Mutations in a nanobody designed against a NIPSNAP domain-containing protein

The binder covers a largely helical surface of a NIPSNAP domain-containing protein, where alanines, leucines and a proline lie beside charged and polar side chains.

Target sequence: MITCHLKYVIDPYQLPAFEAYGKLWIDLVNRMGGVHHGYFLPSEGANNIAYALFSFESLAAYEQYRTASQTDPECIAAFALAEQQRFILSYERSFLRPMLG

Starting nanobody (VHH): EVQLVESGGGLVQPGRSLTLSCAASGFTLNDRFLGWYRQAPGKQRELVAAIIVDYNLTADSVKGRFTISRDNAKNSIYLQMNSLRPEDTALYYCAAKQLKGRDYYWGQGTQVTVSS

Backbone model:
């Protein structure tokens, strides 16, 4: 099991766009062989930092997901939404070993 | 029965316009994902335009020329195609995703041919 941790720096005035994007990816990851643990949006503190967490059985499974996403019609539209609306300013992706109990 | 049906394709001269329609039956369209795609012979299917929640987007190749819209009363989405070029020749598909499901629905496609 490998967990992908994403830290997003977002445009705080485009939070609804980021939410629409996140809702797509929760379903996309889940149907493409992963387990999405959710998006975590600004509440108290910084108004422009968000996180997402999702897991795959292995890095090989993650690679298969990444390859499939490049031709999946909904993934392509989600990538285009982010590129066009520019609500993600930057991100940092890390791969972690989960310890869930 | 759940269906998406495209119409409005045809043969047109460069510089002219067409409006494609996509009517849904058996389910209500929602804002989560509605899209137009096209596939030219020997090429991969590509995004043309989409409505994702409250956001309209268009591919760079057609920006300024094509516009997606919806009519909730007619349970339909449209693609207005202006200033058509030969490179727009393709089979055009609509796609939609239900709010309460994971299922994608695709139409059978409508052919648009732009030639001199």
């Amino acid at each position: 099991m490998i967990t992908c941790h994403l830290k997003y720096v977002i445009d705080p005035y485009q939070l609804p766009a980021f939410e629409a994007y996140g809702k797509l990816w929760i379903d996309l990851v889940n149907r493409m062989g992963g387990v999405h643990h959710g998006y975590f949006l600004p509440s108290e503190g910084a108004n422009n930092i968000a996180y997402a967490l999702f897991s795959f059985e292995s890095l090989a499974a993650y690679e298969q997901y990444r390859t499939a996403s490049q031709t999946d019609p909904e993934c392509i539209a989600a990538f285009a939404l982010a590129e066009q609306q520019r609500f993600i300013l930057s991100y940092e992706r890390s791969f972690l070993r989960p310890m869930l109990g | 029965e759940v269906q998406l049906v495209e119409s409005g394709g045809g043969l047109v001269q460069p510089g002219r316009s067409l409006t494609l329609s996509c009517a849904a039956s058996g389910f209500t369209l929602n804002d989560r994902f509605l899209g137009w795609y096209r596939q030219a012979p020997g090429k991969q299917r590509e995004l043309v335009a989409a409505i994702i929640v409250d956001y309209n987007l268009t591919a760079d190749s057609v920006k300024g020329r094509f516009t997606i819209s919806r009519d909730n009363a007619k349970n339909s989405i449209y693609l207005q195609m202006n200033s058509l070029r030969p490179e727009d020749t393709a089979l055009y598909y609509c796609a939609a995703k239900q709010l309460k499901g994971r299922d994608y629905y695709w139409g059978q496609g409508t052919q648009v041919t732009v030639s001199s």

Numbering is sequential along each chain rather than by an antibody scheme. All structures and changes in binding are computed predictions, and none has been measured. Each variant is made from the running best, initially the starting nanobody, and compared with it.

Variant 1 makes Tyr55→Phe and Asn56→Pro in CDR2. Tyr55 rests against target Pro16, Ala17, Leu81 and Gln85 and hydrogen-bonds to the Ala17 backbone, while Asn56 grazes target Gln84. The pair is predicted to be tolerated, without displacing the running best. Phe55 lacks the hydrogen bond and meets target Pro16, Ala17 and Ala20, and Pro56 brushes Gln85. The hydroxyl appears dispensable.

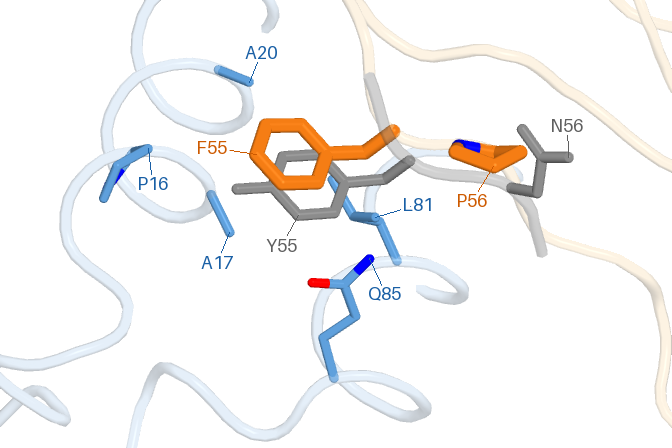
Tyr55→Phe and Asn56→Pro, with old side chains gray, new ones orange, and target Pro16, Ala17, Ala20, Leu81 and Gln85 blue. Each close-up shows one of several predicted models, with close polar atoms joined by dashes; the text follows the consensus of the predictions, so the two can differ.

Variant 2 combines Thr58→Leu in CDR2 with Arg102→Thr in CDR3. The Thr58 backbone hydrogen-bonds to target Gln84, and Arg102 lies against target Asn30 and Arg31. Predicted binding is about the same, and neither mutation is kept. Leu58 preserves the bond, which needs only main-chain atoms, and Thr102 still reaches target Arg31.

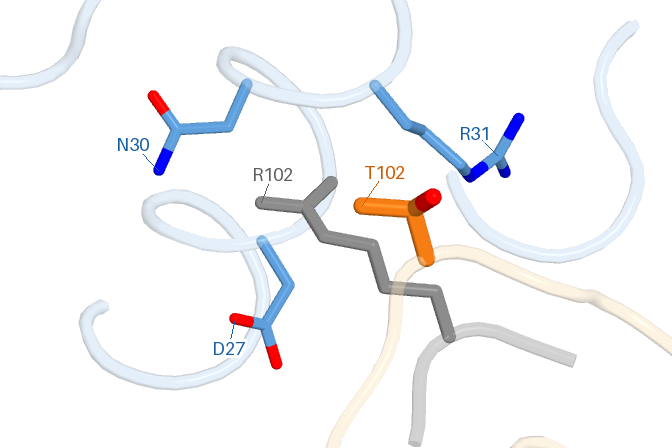
Arg102→Thr beside target Asp27, Asn30 and Arg31.

Variant 3 pairs Tyr55→Phe, removing the hydroxyl near target Ala17, with Lys97→Ala in CDR3. Lys97 forms a salt bridge with target Glu74 but also sits near the positive Arg31. This variant is predicted to bind more tightly and becomes the running best. Phe55 contacts target Pro16, Ala17, Ala20 and Leu81, Ala97 touches Glu74, and binder Tyr104 gains contact with target Asp72 and Pro73. Relief of charge repulsion may contribute, though this comparison cannot separate the mutations.

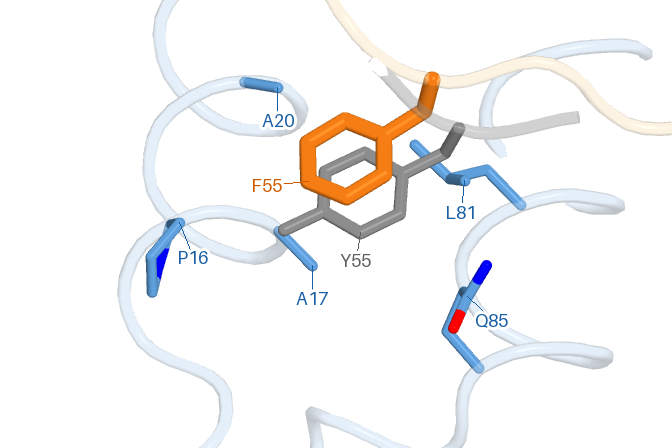
Tyr55→Phe among target Pro16, Ala17, Ala20, Leu81 and Gln85.

Variant 4 is Arg102→His. The arginine now lies along target Arg31 and Met32, hydrogen-bonding to the Arg31 backbone. The predicted effect is neutral, so the running best stands. His102 only skims target Arg31, suggesting that the arginine's contacts add little.

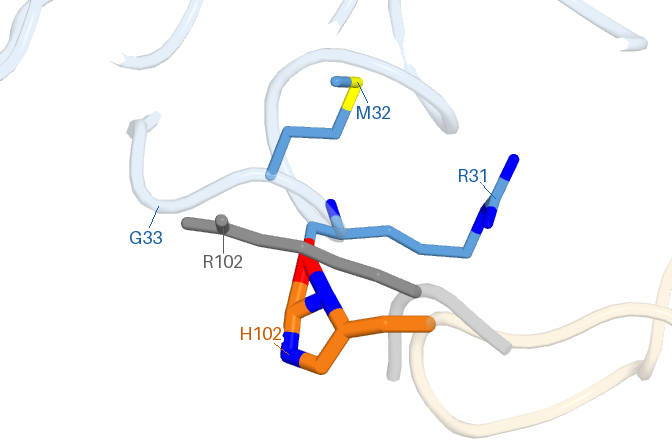
Arg102→His near target Arg31, Met32 and Gly33.

Variant 5 changes CDR1 with Arg32→Tyr and Phe33→Val. Arg32 lightly touches target Leu24 and Asp27, while Phe33 covers target Pro73, Glu74 and Ala77. The pair is predicted to be severely damaging. No reliable bound arrangement emerges, so there are no new contacts to interpret; loss of the phenyl ring is one possible cause.

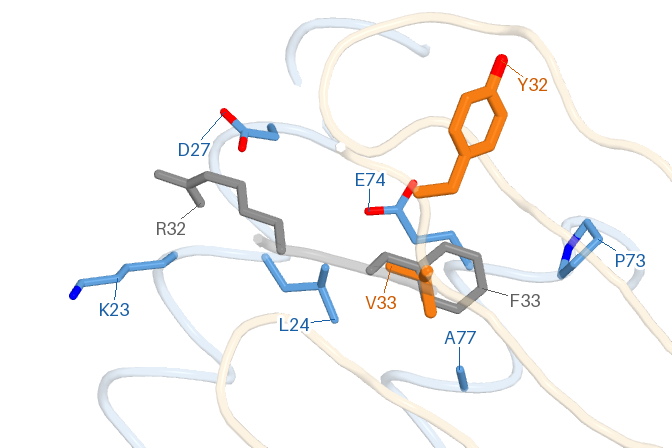
Arg32→Tyr and Phe33→Val with target Leu24, Asp27, Pro73, Glu74 and Ala77.

Variant 6 joins Arg32→Tyr to Phe55→Trp, enlarging the ring that meets target Pro16, Ala17, Ala20 and Leu81. Predicted binding hardly moves, and the running best stays. Tyr32 has no stable partner, while Trp55 lies against target Ala17, Leu81 and Gln85. There seems to be room for a larger aromatic, although opposing effects could be cancelling.

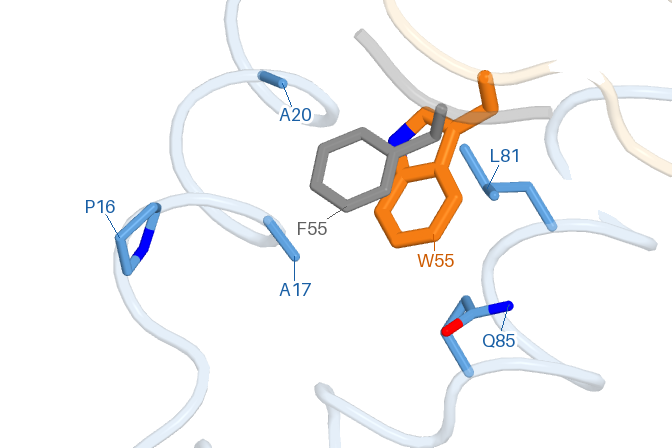
Phe55→Trp among target Pro16, Ala17, Ala20, Leu81 and Gln85.

Variant 7, Phe33→Tyr, adds a hydroxyl to the ring over target Pro73, Glu74 and Ala77. It is predicted to weaken binding. Tyr33 keeps those neighbours, but binder Tyr104 loses hydrogen bonds to target Asp72 and Glu74. The added polar group may be hard to accommodate here.

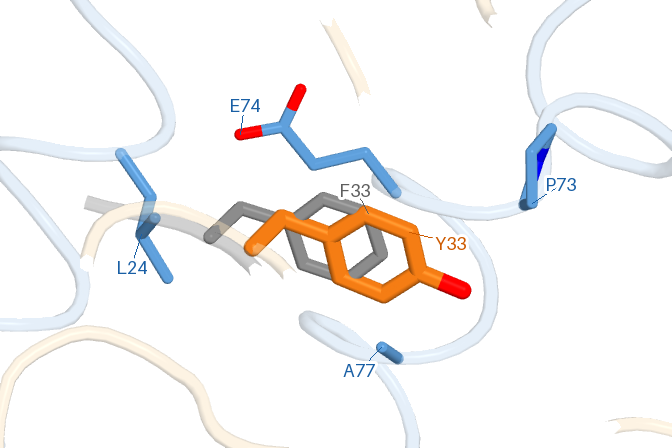
Phe33→Tyr with target Leu24, Pro73, Glu74 and Ala77.

Variant 8 places Thr58→Pro where the binder backbone bonds to target Gln84. The predicted effect is negative. The bond survives, so the contacts offer no clear explanation, though proline might strain the local backbone.

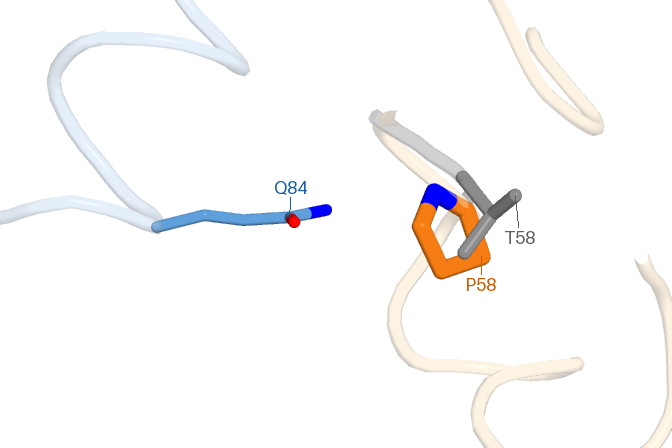
Thr58→Pro beside target Gln84.

Variant 9, Phe55→Val, replaces the ring against target Pro16, Ala17, Ala20 and Leu81 with a short branched group. It is predicted to bind more weakly. Val55 makes only glancing contact with target Ala20, Leu81 and Gln85, so it is probably too short to span this patch.

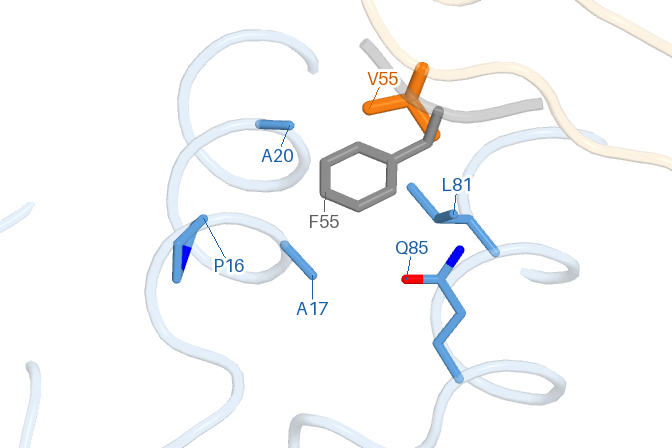
Phe55→Val among target Pro16, Ala17, Ala20, Leu81 and Gln85.

Variant 10 makes Arg32→Tyr alone, at the position that grazes target Leu24 and Asp27. The mutation is predicted to be damaging. Tyr32 settles against both and hydrogen-bonds to Asp27, yet binder Tyr104 loses its bonds to target Asp72 and Glu74. Those losses, or the removal of a positive charge near acidic target residues, may outweigh the closer fit.

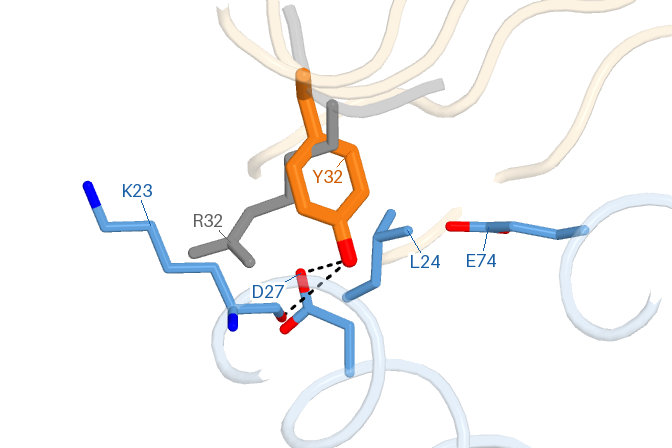
Arg32→Tyr near target Lys23, Leu24, Asp27 and Glu74.

Variant 11 carries Thr58→Asn and, in CDR3, Tyr104→Lys. Thr58 bonds through its backbone to target Gln84; Tyr104 covers target Asp72, Pro73 and Glu74 and hydrogen-bonds to both acids. The variant is predicted to bind worse. Asn58 retains the backbone bond, while Lys104 touches target Glu74 and comes near Arg31. Repulsion from that arginine is plausible, but neither mutation is isolated.

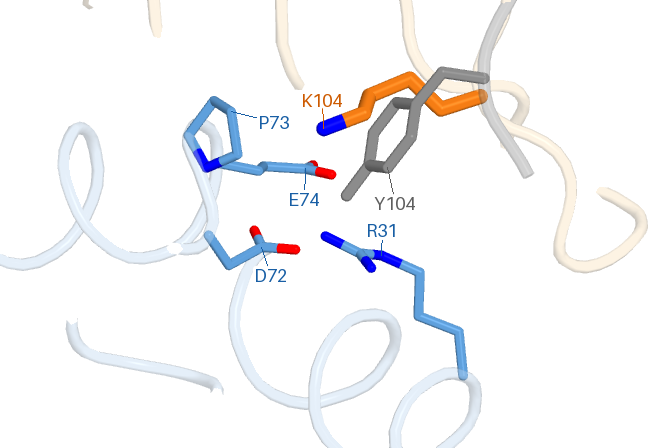
Tyr104→Lys with target Arg31, Asp72, Pro73 and Glu74, the old binder overlaid on the new pose.

Variant 12, Ile52→Val, trims a CDR2 side chain that sits against target Leu24, Ala77 and Leu81. It is predicted to be tolerated, but is not carried forward. Val52 loses target Ala77 and holds both leucines, which apparently suffices.

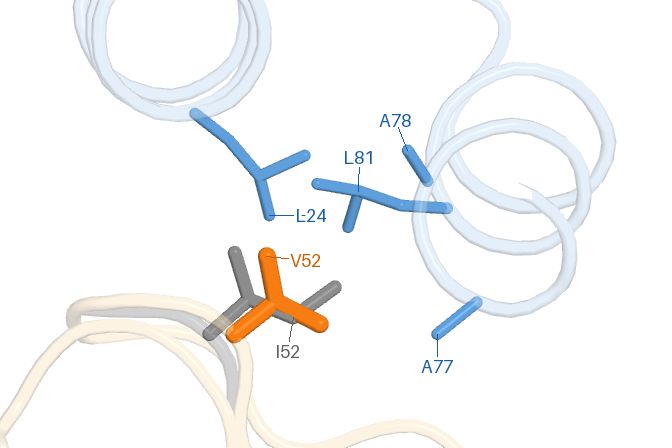
Ile52→Val among target Leu24, Ala77, Ala78 and Leu81.

Variant 13, Phe33→Asn, swaps the ring on target Pro73, Glu74 and Ala77 for a small amide. The predicted effect is strongly negative. The binder can no longer be placed with confidence, consistent with the ring serving as a nonpolar anchor.

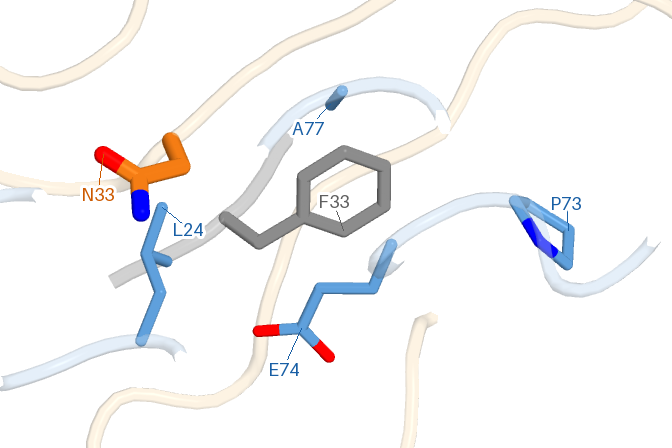
Phe33→Asn with target Leu24, Pro73, Glu74 and Ala77.

Variant 14 combines Arg32→Tyr with Ala97→Lys. Arg32 brushes target Leu24 and Asp27, and Ala97 touches target Glu74. Together the mutations are predicted to weaken binding. Tyr32 finds no lasting contact, while Lys97 forms salt bridges with target Asp27 and Glu74. These do not rescue the variant, but since Arg32→Tyr is unfavourable alone, the lysine cannot be singled out.

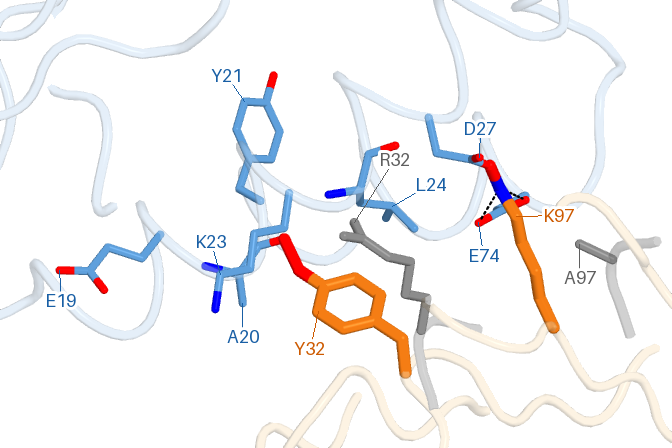
Arg32→Tyr and Ala97→Lys with target residues including Lys23, Leu24, Asp27 and Glu74.

Variant 15, Phe33→His, offers target Pro73, Glu74 and Ala77 a smaller, more polar ring. It is predicted to bind far more weakly. Of those partners His33 keeps only Ala77, suggesting that aromatic character alone is insufficient here.

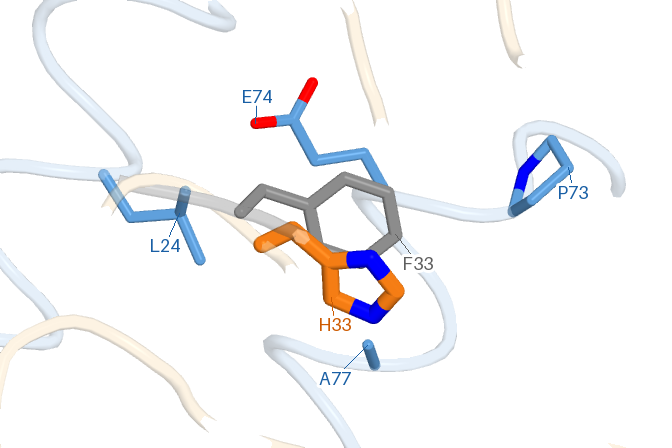
Phe33→His with target Leu24, Pro73, Glu74 and Ala77.

Variant 16, Tyr104→Ala, removes the ring lying over target Asp72, Pro73 and Glu74, along with its hydrogen bonds to the acids. It is predicted to be highly advantageous and becomes the running best. Ala104 scarcely reaches target Arg31 and Pro73. Elsewhere, binder Tyr37 gains target Ile76 as binder Leu47 loses it, Ile52 gains target Ala78, and Phe55 trades target Pro16 and Ala20 for Gln85. Removing the bulk may let the binder settle more favourably, and hydrogen bonds to exposed acids may be worth little when water can replace them.

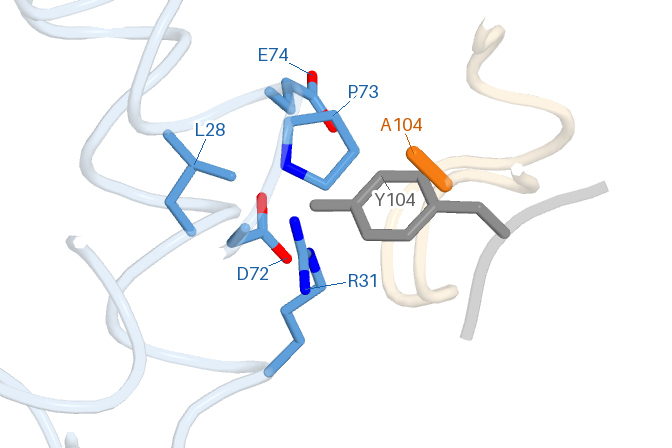
Tyr104→Ala near target Leu28, Arg31, Asp72, Pro73 and Glu74.

Variant 17, Phe55→Tyr, returns the hydroxyl to a ring now resting on target Ala17, Leu81 and Gln85. Predicted binding is essentially unchanged, and Phe55 stays. Tyr55 has the same partners. This indifference hints that Lys97→Ala drives the gain in variant 3, although the background here differs.

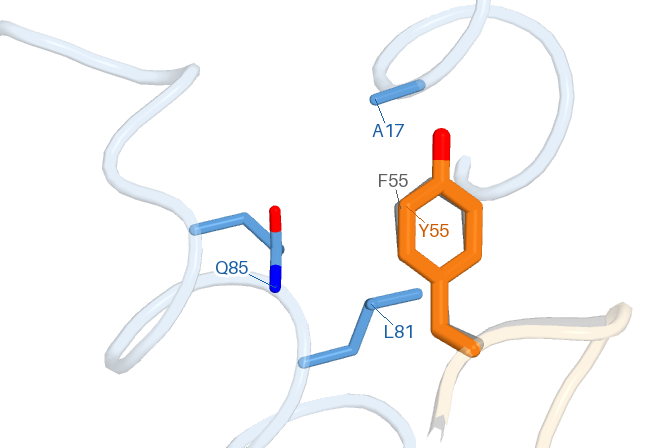
Phe55→Tyr beside target Ala17, Leu81 and Gln85.

The best design overall is variant 16, which carries Tyr55→Phe, Lys97→Ala and Tyr104→Ala. Its interface is modelled with confidence, and it is predicted to bind far better than the start.

Final sequence: EVQLVESGGGLVQPGRSLTLSCAASGFTLNDRFLGWYRQAPGKQRELVAAIIVDFNLTADSVKGRFTISRDNAKNSIYLQMNSLRPEDTALYYCAAAQLKGRDAYWGQGTQVTVSS

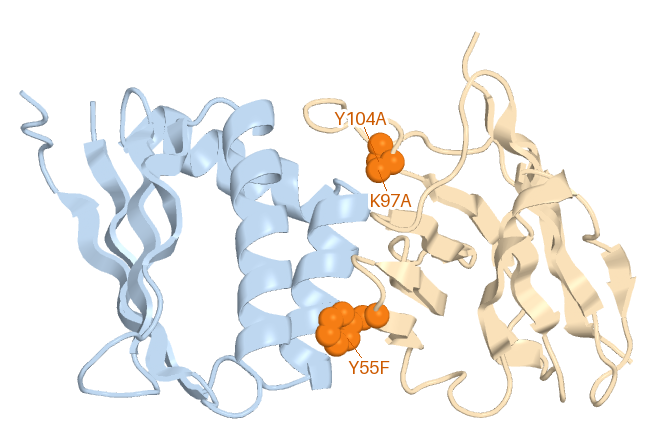
The final complex, with the target pale blue, the binder pale orange, and side chains that differ from the start as orange spheres.

For this target, the predictions favour phenylalanine at binder position 33, over target Pro73, Glu74 and Ala77. Tyrosine there is predicted to be damaging, and histidine or asparagine much more so. Position 55 suits an aromatic ring reaching target Ala17 and Leu81, with phenylalanine and tyrosine about equal and valine poorer, while position 52 accepts isoleucine or valine against target Leu24 and Leu81. Binder Tyr37 and Trp106 on target Pro73, and Val53 and Leu57 on the nonpolar helical surface, also support the modelled interface, though none is varied.

Near the charged target residues, the predictions favour arginine over tyrosine at binder position 32, where it finally forms salt bridges with target Asp27 and Glu74. They favour alanine at 104 and probably at 97, with lysine near target Arg31 a likely liability. Position 102 is permissive, and position 58 contacts target Gln84 through its backbone, although proline is best avoided there. Extra hydrogen bonds and salt bridges are an unreliable guide on this surface: predicted binding is best with the nonpolar anchors intact and small side chains at these two CDR3 positions, 97 and 104.